# Sequence replacements in an antibody Fv against a DUF2795 domain-containing protein

The target, a DUF2795 domain-containing protein: MAARPPQNDTSEPDSIEFGIAALADDVDTADIDYPADATEITRALDDVSVPIDAAGNTVAISDALAAAPKDRFDSRRDLLETLHPVFEEFRAKASKSLMGRLRSLVPF

The starting antibody Fv: VH: EVQLVESGGGLVQPGGSLRLSCAASGFTISNYYMHWVRQAPGKGLEWVAKIYPYSGSTYYADSVKGRFTISADTSKNTAYLQMNSLRAEDTAVYYCSRELGRGSSSALAYWGQGTLVTVSS VL: DIQMTQSPSSLSASVGDRVTITCRASQDIDNYLAWYQQKPGKAPKLLIYSTFMDASGVPSRFSGSRSGTDFTLTISSLQPEDFATYYCQQYISKDSTTFGQGTKVEIK

In silico complex, binder last:
Amino acid sequence: MAARPPQNDTSEPDSIEFGIAALADDVDTADIDYPADATEITRALDDVSVPIDAAGNTVAISDALAAAPKDRFDSRRDLLETLHPVFEEFRAKASKSLMGRLRSLVPF
Amino acid sequence: EVQLVESGGGLVQPGGSLRLSCAASGFTISNYYMHWVRQAPGKGLEWVAKIYPYSGSTYYADSVKGRFTISADTSKNTAYLQMNSLRAEDTAVYYCSRELGRGSSSALAYWGQGTLVTVSS
Amino acid sequence: DIQMTQSPSSLSASVGDRVTITCRASQDIDNYLAWYQQKPGKAPKLLIYSTFMDASGVPSRFSGSRSGTDFTLTISSLQPEDFATYYCQQYISKDSTTFGQGTKVEIK
């Protein structure tokens, strides 16, 4: 009879990551040579779709980069810090979409 | 300033051929998918083809597969649409368009003014 | 193939009205949805990409929203210059894209 694995390892669910946290894993795997521009980053990431909230919304990295205020990045930190407010804007607009639908259901 | 200028439209008989050009300025076409989208008179938009010039990857609508060929010459910053075996239903304004995002599926942010292709006896 | 069905085919509204245009996808397209405005004799103009994001220079009265595979373009206060035909477009597939058949907005 095989020994039972450590129970804390088998009983914990996987964490759910959004925005920068989710993107950071893909960025680390891609081995990007900085400085890099938006074209090089999109190619290295194979245009990954980044989950941005628990409602299942995603955004393609190419669309996120198109919304950023610049298209050339000196480091991993520069890239992630630049994209953070872009993901927050997307999340805010998605949230407003839900709020607008809920308000339209109220008779008054 | 991003600009796209289509040329090469005209009157052609059924079964004929025509080559459209899309001269791009203000950006390097190798970085973006370039599209052709057409609009028959009084009708809606119909996607035709796209190319990613960096890789040479091409994709076509079923209605034009085997008859149309999209290509690019990055040294001239120009995309092309070779149209063979033309039919009356190919009559349309043909727009060249560039995607917003780089190197991926993205929305069509920049459009030329179009070139008219008329296929008629 | 992913079909995009717009409704209504046309509508008439007064300046200042709230206008909604709906586009239904035949399958899940995530947030890969764009809206375009086309005025007679002109090329289309991108209004909204990634379901919620405003393209550059687009007035704030235009907004996008989503419920499942139903996507909505809203014009919060219709202006005379908003007389146009509007198209949705899905761009989830790498090898194809499709437009809705269009919605013509006429100002009373």

The site spans helices, strands and loops. On the target, acidic D47 and D63 lie in the middle, with T39 and R43 on one side and a helix carrying F90, K93 and S97 on the other. The heavy chain faces the R43 side, the light chain covers the F90 helix, and both reach the middle.

All structures and binding outcomes here are computer predictions, not measurements. Each trial modifies the best design so far, called the parent. Residues are numbered sequentially along each chain, without an antibody numbering scheme.

## Trial 1: light-chain D95L

In silico, light-chain D95L should not alter affinity for the target. Neither aspartate nor leucine makes a lasting target contact from this CDR-L3 position. Elsewhere, the heavy-chain S30 backbone gains a hydrogen bond to target R43 and light-chain K94 pairs with target D47, without evident benefit. The parent stays.

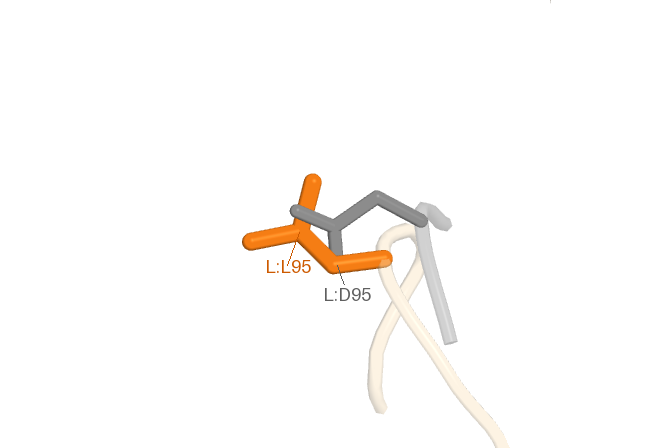
Light-chain D95L, with the old side chain gray and the new one orange; target residues, blue in other close-ups, are too distant to appear. These views use one predicted model apiece and draw its polar contacts as dashes; the text counts only contacts that most of the models share.

## Trial 2: heavy-chain S106D/light-chain S50N

The heavy-chain S106D/light-chain S50N variant is predicted to be a far weaker binder than the parent. Heavy-chain S106 originally hydrogen-bonds to target D63, while light-chain S50 grazes target V59, D63 and F90. The variant cannot be placed reliably on the target. An aspartate facing D63 could repel it, but the asparagine may also contribute, and both are dropped.

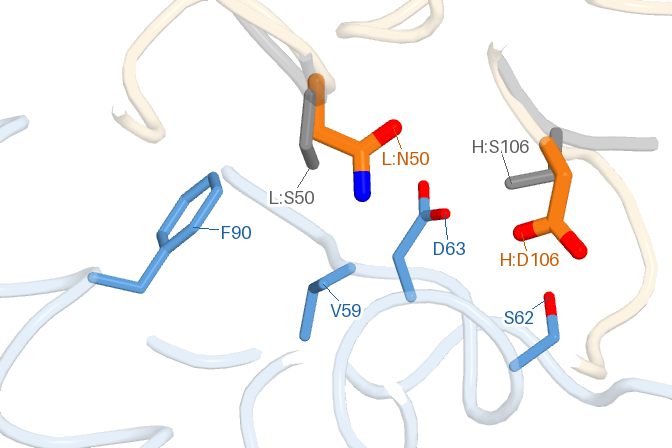
Heavy-chain S106D and light-chain S50N, laid onto the parent's pose beside target V59, S62, D63 and F90.

## Trial 3: light-chain S50Y

The expected consequence of light-chain S50Y is greatly weakened binding. No dependable bound arrangement emerges, so there are no new contacts to inspect. Serine already brushes target V59, D63 and F90, which suggests too little room for an aromatic ring. Serine stays.

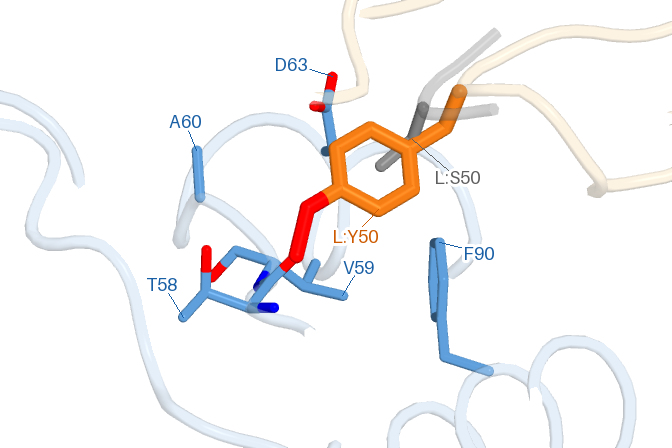
Light-chain S50Y with target T58, V59, A60, D63 and F90.

## Trial 4: heavy-chain L100I/light-chain Y32W

In silico, heavy-chain L100I/light-chain Y32W should leave affinity about where it is. Isoleucine rests against target A66 as leucine does. In CDR-L1, tryptophan keeps tyrosine's contact with target A60 but loses its hydrogen bond to target S49. That bond appears dispensable, at least in this pairing, and the parent is unchanged.

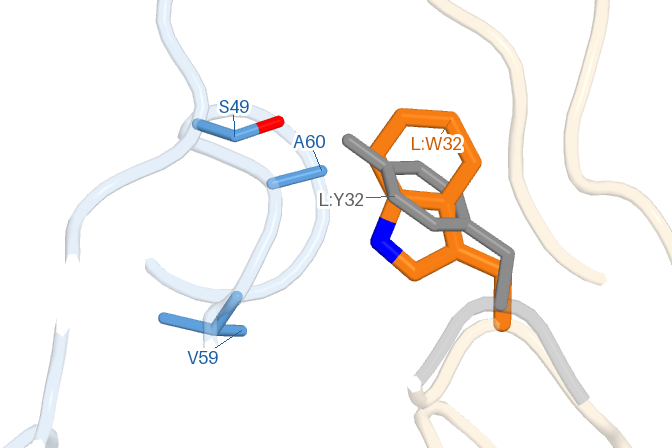
Light-chain Y32W with target S49, V59 and A60.

## Trial 5: heavy-chain Y54T/R102F

The heavy-chain Y54T/R102F variant is modelled as a far weaker binder than the parent. In the parent, heavy-chain Y54 lies against target R43, while heavy-chain R102 contacts target A38 and T39 and forms a salt bridge with D71. The variant's placement is uncertain. Losing the tyrosine ring, putting a bulky hydrophobe beside an acid, or both could be responsible. Neither replacement is kept.

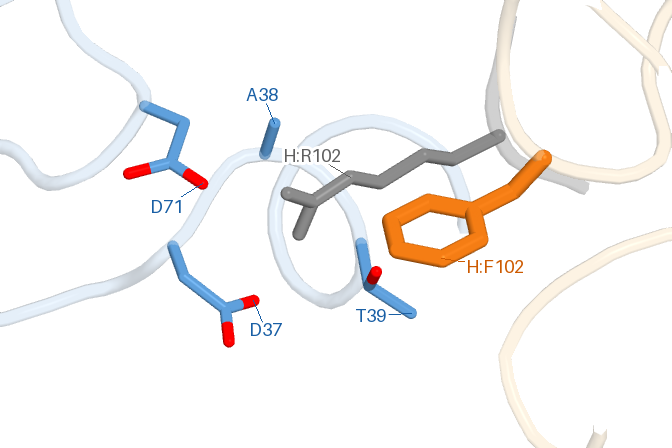
Heavy-chain R102F, laid onto the parent's pose beside target D37, A38, T39 and D71.

## Trial 6: heavy-chain A107G/light-chain Y32R

The predicted consequence of heavy-chain A107G/light-chain Y32R is strengthened binding. Arginine gives up tyrosine's hydrogen bond to target S49 but still lies against A60, and adds salt bridges to D47 and D63 and a hydrogen bond to S62. Light-chain D30 and S50 gain hydrogen bonds to target S49 and D63, respectively, while heavy-chain Y52 and Y54 release target R43.

A positive charge in the acidic middle is a plausible explanation. Heavy-chain position 107 has no lasting target contact either way, though an indirect effect remains possible. This variant becomes the parent.

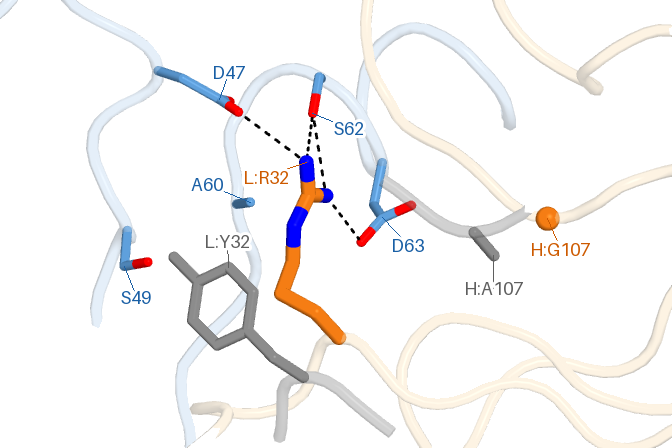
Light-chain Y32R and heavy-chain A107G with target D47, S49, A60, S62 and D63.

## Trial 7: heavy-chain G101R/light-chain Y91R

In silico, heavy-chain G101R/light-chain Y91R should lower affinity. Where glycine only skims target A66, heavy-chain R101 leans on it and hydrogen-bonds to the target backbone at L65, A66 and A68. Light-chain R91, however, loses tyrosine's hydrogen bond and packing with target D63, despite its complementary charge. That loss may outweigh the gains, although the replacements are not tested separately. The parent stays.

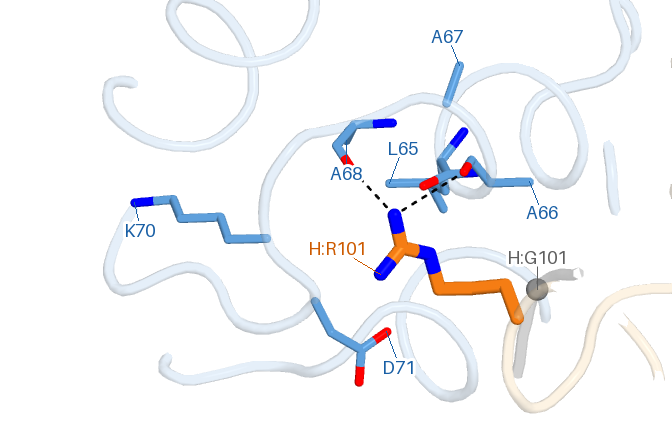
Heavy-chain G101R with target L65, A66, A67, A68, K70 and D71.

## Trial 8: light-chain R32N

The light-chain R32N variant is expected to be a far weaker binder than the parent. Arginine engages target D47, A60, S62 and D63, whereas with asparagine no trustworthy complex emerges. A short, neutral amide cannot form salt bridges and probably lacks the reach for the other contacts. Arginine stays.

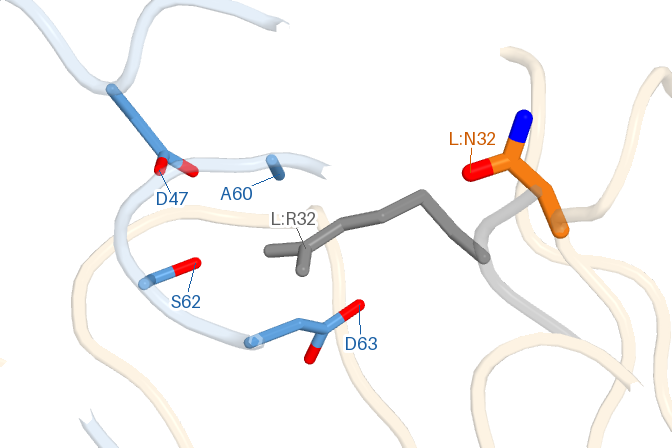
Light-chain R32N with target D47, A60, S62 and D63.

## Trial 9: heavy-chain R102P/light-chain R32L

The computed consequence of heavy-chain R102P/light-chain R32L is weakened binding. Proline sits against target A38 and T39 but loses the salt bridges that heavy-chain R102 makes with target D37 and D71 in this parent. Leucine loses those to target D47 and D63, making only glancing contact with A60 and D63. Heavy-chain Y52 and Y54 regain target R43, apparently without making up the difference. Either replacement could carry the cost, and neither is kept.

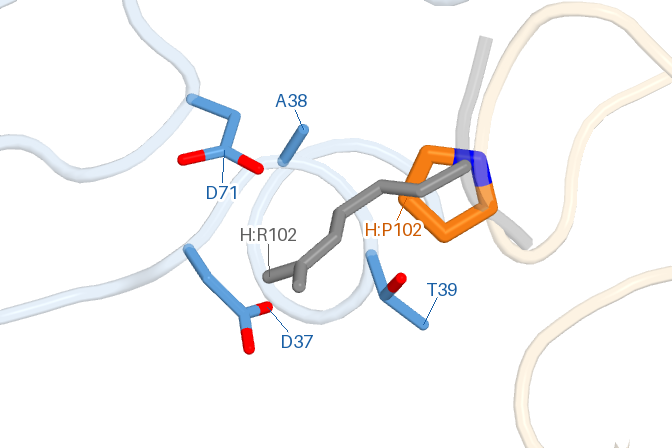
Heavy-chain R102P with target D37, A38, T39 and D71.

## Trial 10: heavy-chain R102Q

In silico, heavy-chain R102Q should not alter affinity. Glutamine remains against target A38 and D71, with a hydrogen bond to D71 in place of arginine's salt bridges to D37 and D71. Those charge pairs seem to bring little net benefit, as often happens where water competes for charged groups. The parent stays.

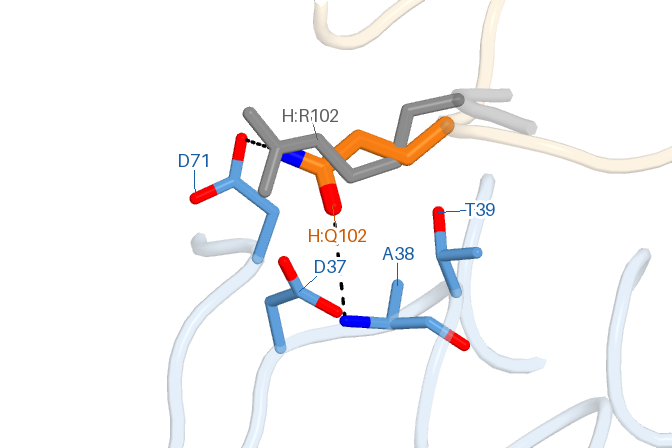
Heavy-chain R102Q with target D37, A38, T39 and D71.

## Trial 11: light-chain R32L

The light-chain R32L variant is predicted to be a weaker binder than the parent. Leucine merely brushes target A60 and D63, arginine's polar contacts disappear, and light-chain S50 loses its hydrogen bond to target D63. This replacement alone could therefore account for trial 9. Together with R32N, it suggests that arginine's charge and reach matter here, and arginine is retained.

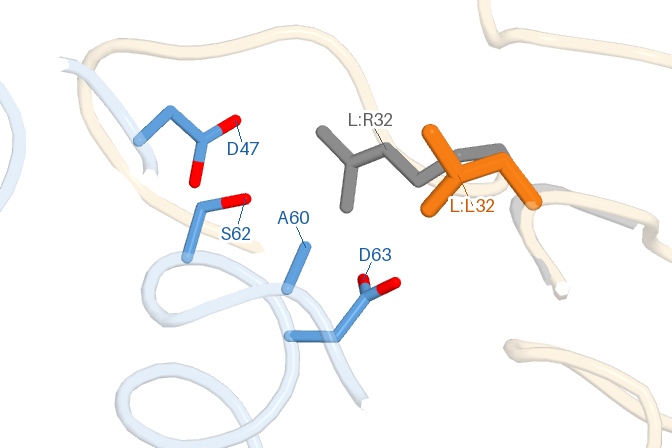
Light-chain R32L with target D47, A60, S62 and D63.

## Trial 12: light-chain Y49P/Y91F

The modelled consequence of light-chain Y49P/Y91F is greatly weakened binding. In the parent, light-chain Y49 lightly contacts target D63 and A67, and light-chain Y91 both rests on and hydrogen-bonds to target D63. The variant has no reliable placement. Phenylalanine lacks the bonding hydroxyl, and proline could distort the framework just before CDR-L2, but these effects cannot be separated. Both tyrosines stay.

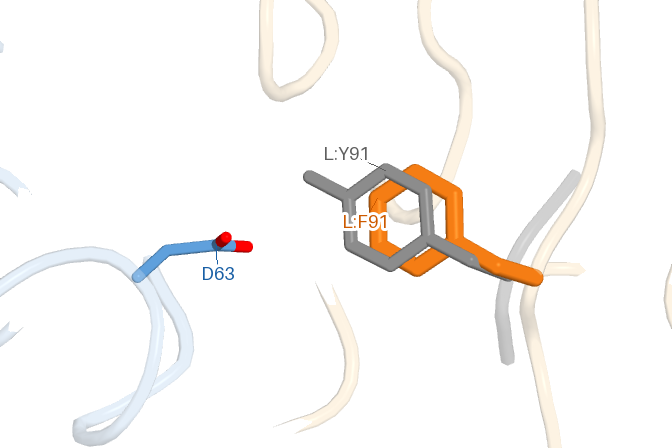
Light-chain Y91F, laid onto the parent's pose beside target D63.

## Trial 13: heavy-chain R102G

In silico, heavy-chain R102G should raise affinity. Glycine surrenders the salt bridges to target D37 and D71 and only skims T39 and T42. Meanwhile, heavy-chain N31 settles against target T39, and heavy-chain Y52 and Y54 recover target R43. Light-chain D30 loses its bond to target S49, and light-chain S50 its packing with target F90.

Since glutamine changes little here, removing bulk or freeing the CDR-H3 backbone probably matters more than removing charge, perhaps by letting neighboring loops approach the target. This variant becomes the parent.

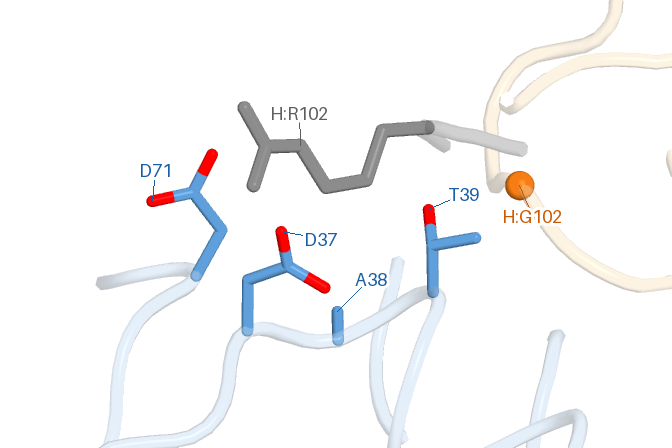
Heavy-chain R102G with target D37, A38, T39 and D71.

## Trial 14: heavy-chain Y52D/E99A

The heavy-chain Y52D/E99A variant is computed to be a stronger binder than the parent. In CDR-H2, aspartate replaces tyrosine's hydrogen bond to target R43 with a salt bridge. Heavy-chain S104 gains a hydrogen bond to target S62. Light-chain R32 also shifts, trading its target A60 contact and D63 salt bridge for hydrogen bonds to S49 and the D47 backbone.

The new charge pair is an appealing explanation, but E99A may help indirectly, even though that position has no persistent target contact before or after. Both replacements enter the parent.

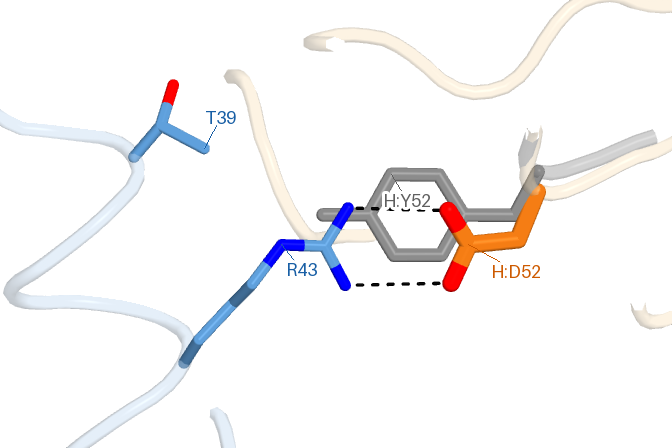
Heavy-chain Y52D with target T39 and R43.

## Trial 15: light-chain D30S

The expected consequence of light-chain D30S is preserved binding. Aspartate only grazes target S49 and T58, whereas serine hydrogen-bonds to T58, and light-chain F52 picks up target N57. The added contacts bring no clear advantage, so the parent stays.

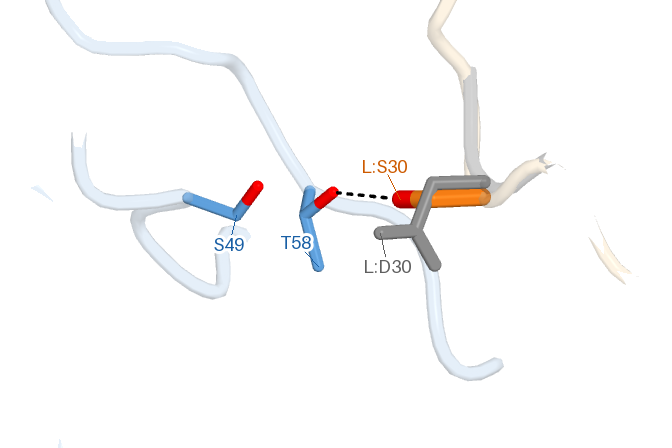
Light-chain D30S with target S49 and T58.

## Trial 16: heavy-chain G103V/light-chain D54E

In silico, heavy-chain G103V/light-chain D54E should lower affinity. Valine presses against target T42 and R43, which glycine only brushes, and glutamate keeps aspartate's salt bridge to target K93. The contacts do not explain the decline. Valine might restrict the CDR-H3 backbone, or the longer acid might fit less comfortably. Neither is kept.

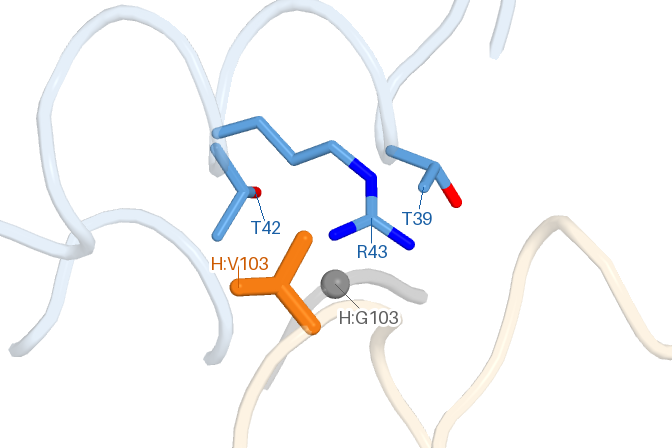
Heavy-chain G103V with target T39, T42 and R43.

## The final design: heavy-chain Y52D/E99A/R102G/A107G and light-chain Y32R

The best design overall comes from trial 14 and is predicted to bind far more strongly than the starting Fv, with a confidently modelled interface.

Its sequence: VH: EVQLVESGGGLVQPGGSLRLSCAASGFTISNYYMHWVRQAPGKGLEWVAKIDPYSGSTYYADSVKGRFTISADTSKNTAYLQMNSLRAEDTAVYYCSRALGGGSSSGLAYWGQGTLVTVSS VL: DIQMTQSPSSLSASVGDRVTITCRASQDIDNRLAWYQQKPGKAPKLLIYSTFMDASGVPSRFSGSRSGTDFTLTISSLQPEDFATYYCQQYISKDSTTFGQGTKVEIK

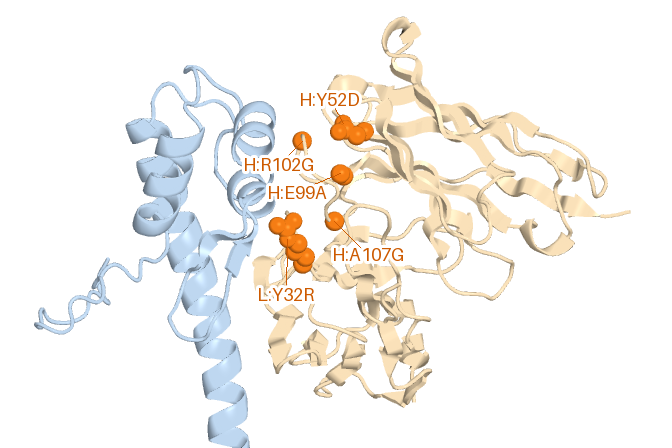
The whole final complex, with the target pale blue, the binder pale orange and side chains that differ from the start as orange spheres.

## What this target wants from a binder

In the acidic middle, the predictions favor a long, positive side chain and hydrogen-bond donors. Light-chain R32 engages target D47 and S49, light-chain Y91 bonds to target D63, and heavy-chain S104 bonds to target D47 and S62. Nearby, target A66 accepts leucine or isoleucine at heavy-chain position 100.

Around target R43, the favored design has an acid at heavy-chain position 52, an aromatic ring at 54 and glycines at 102 and 103. On the other side, hydrophobic light-chain F52 and M53 cover target F90 and K93, light-chain D54 pairs with target K93, and light-chain N31 bonds to target N57 and T58. These light-chain contacts appear in both the starting and final designs, though none is tested alone.

The predictions argue against a bulky ring at light-chain position 50 and against asparagine or leucine at light-chain position 32. Paired replacements also cast doubt on an acid facing target D63, proline at light-chain position 49 and the loss of light-chain Y91. Added contacts alone are a poor guide: at heavy-chain position 102, the predictions prefer glycine to an arginine that forms salt bridges.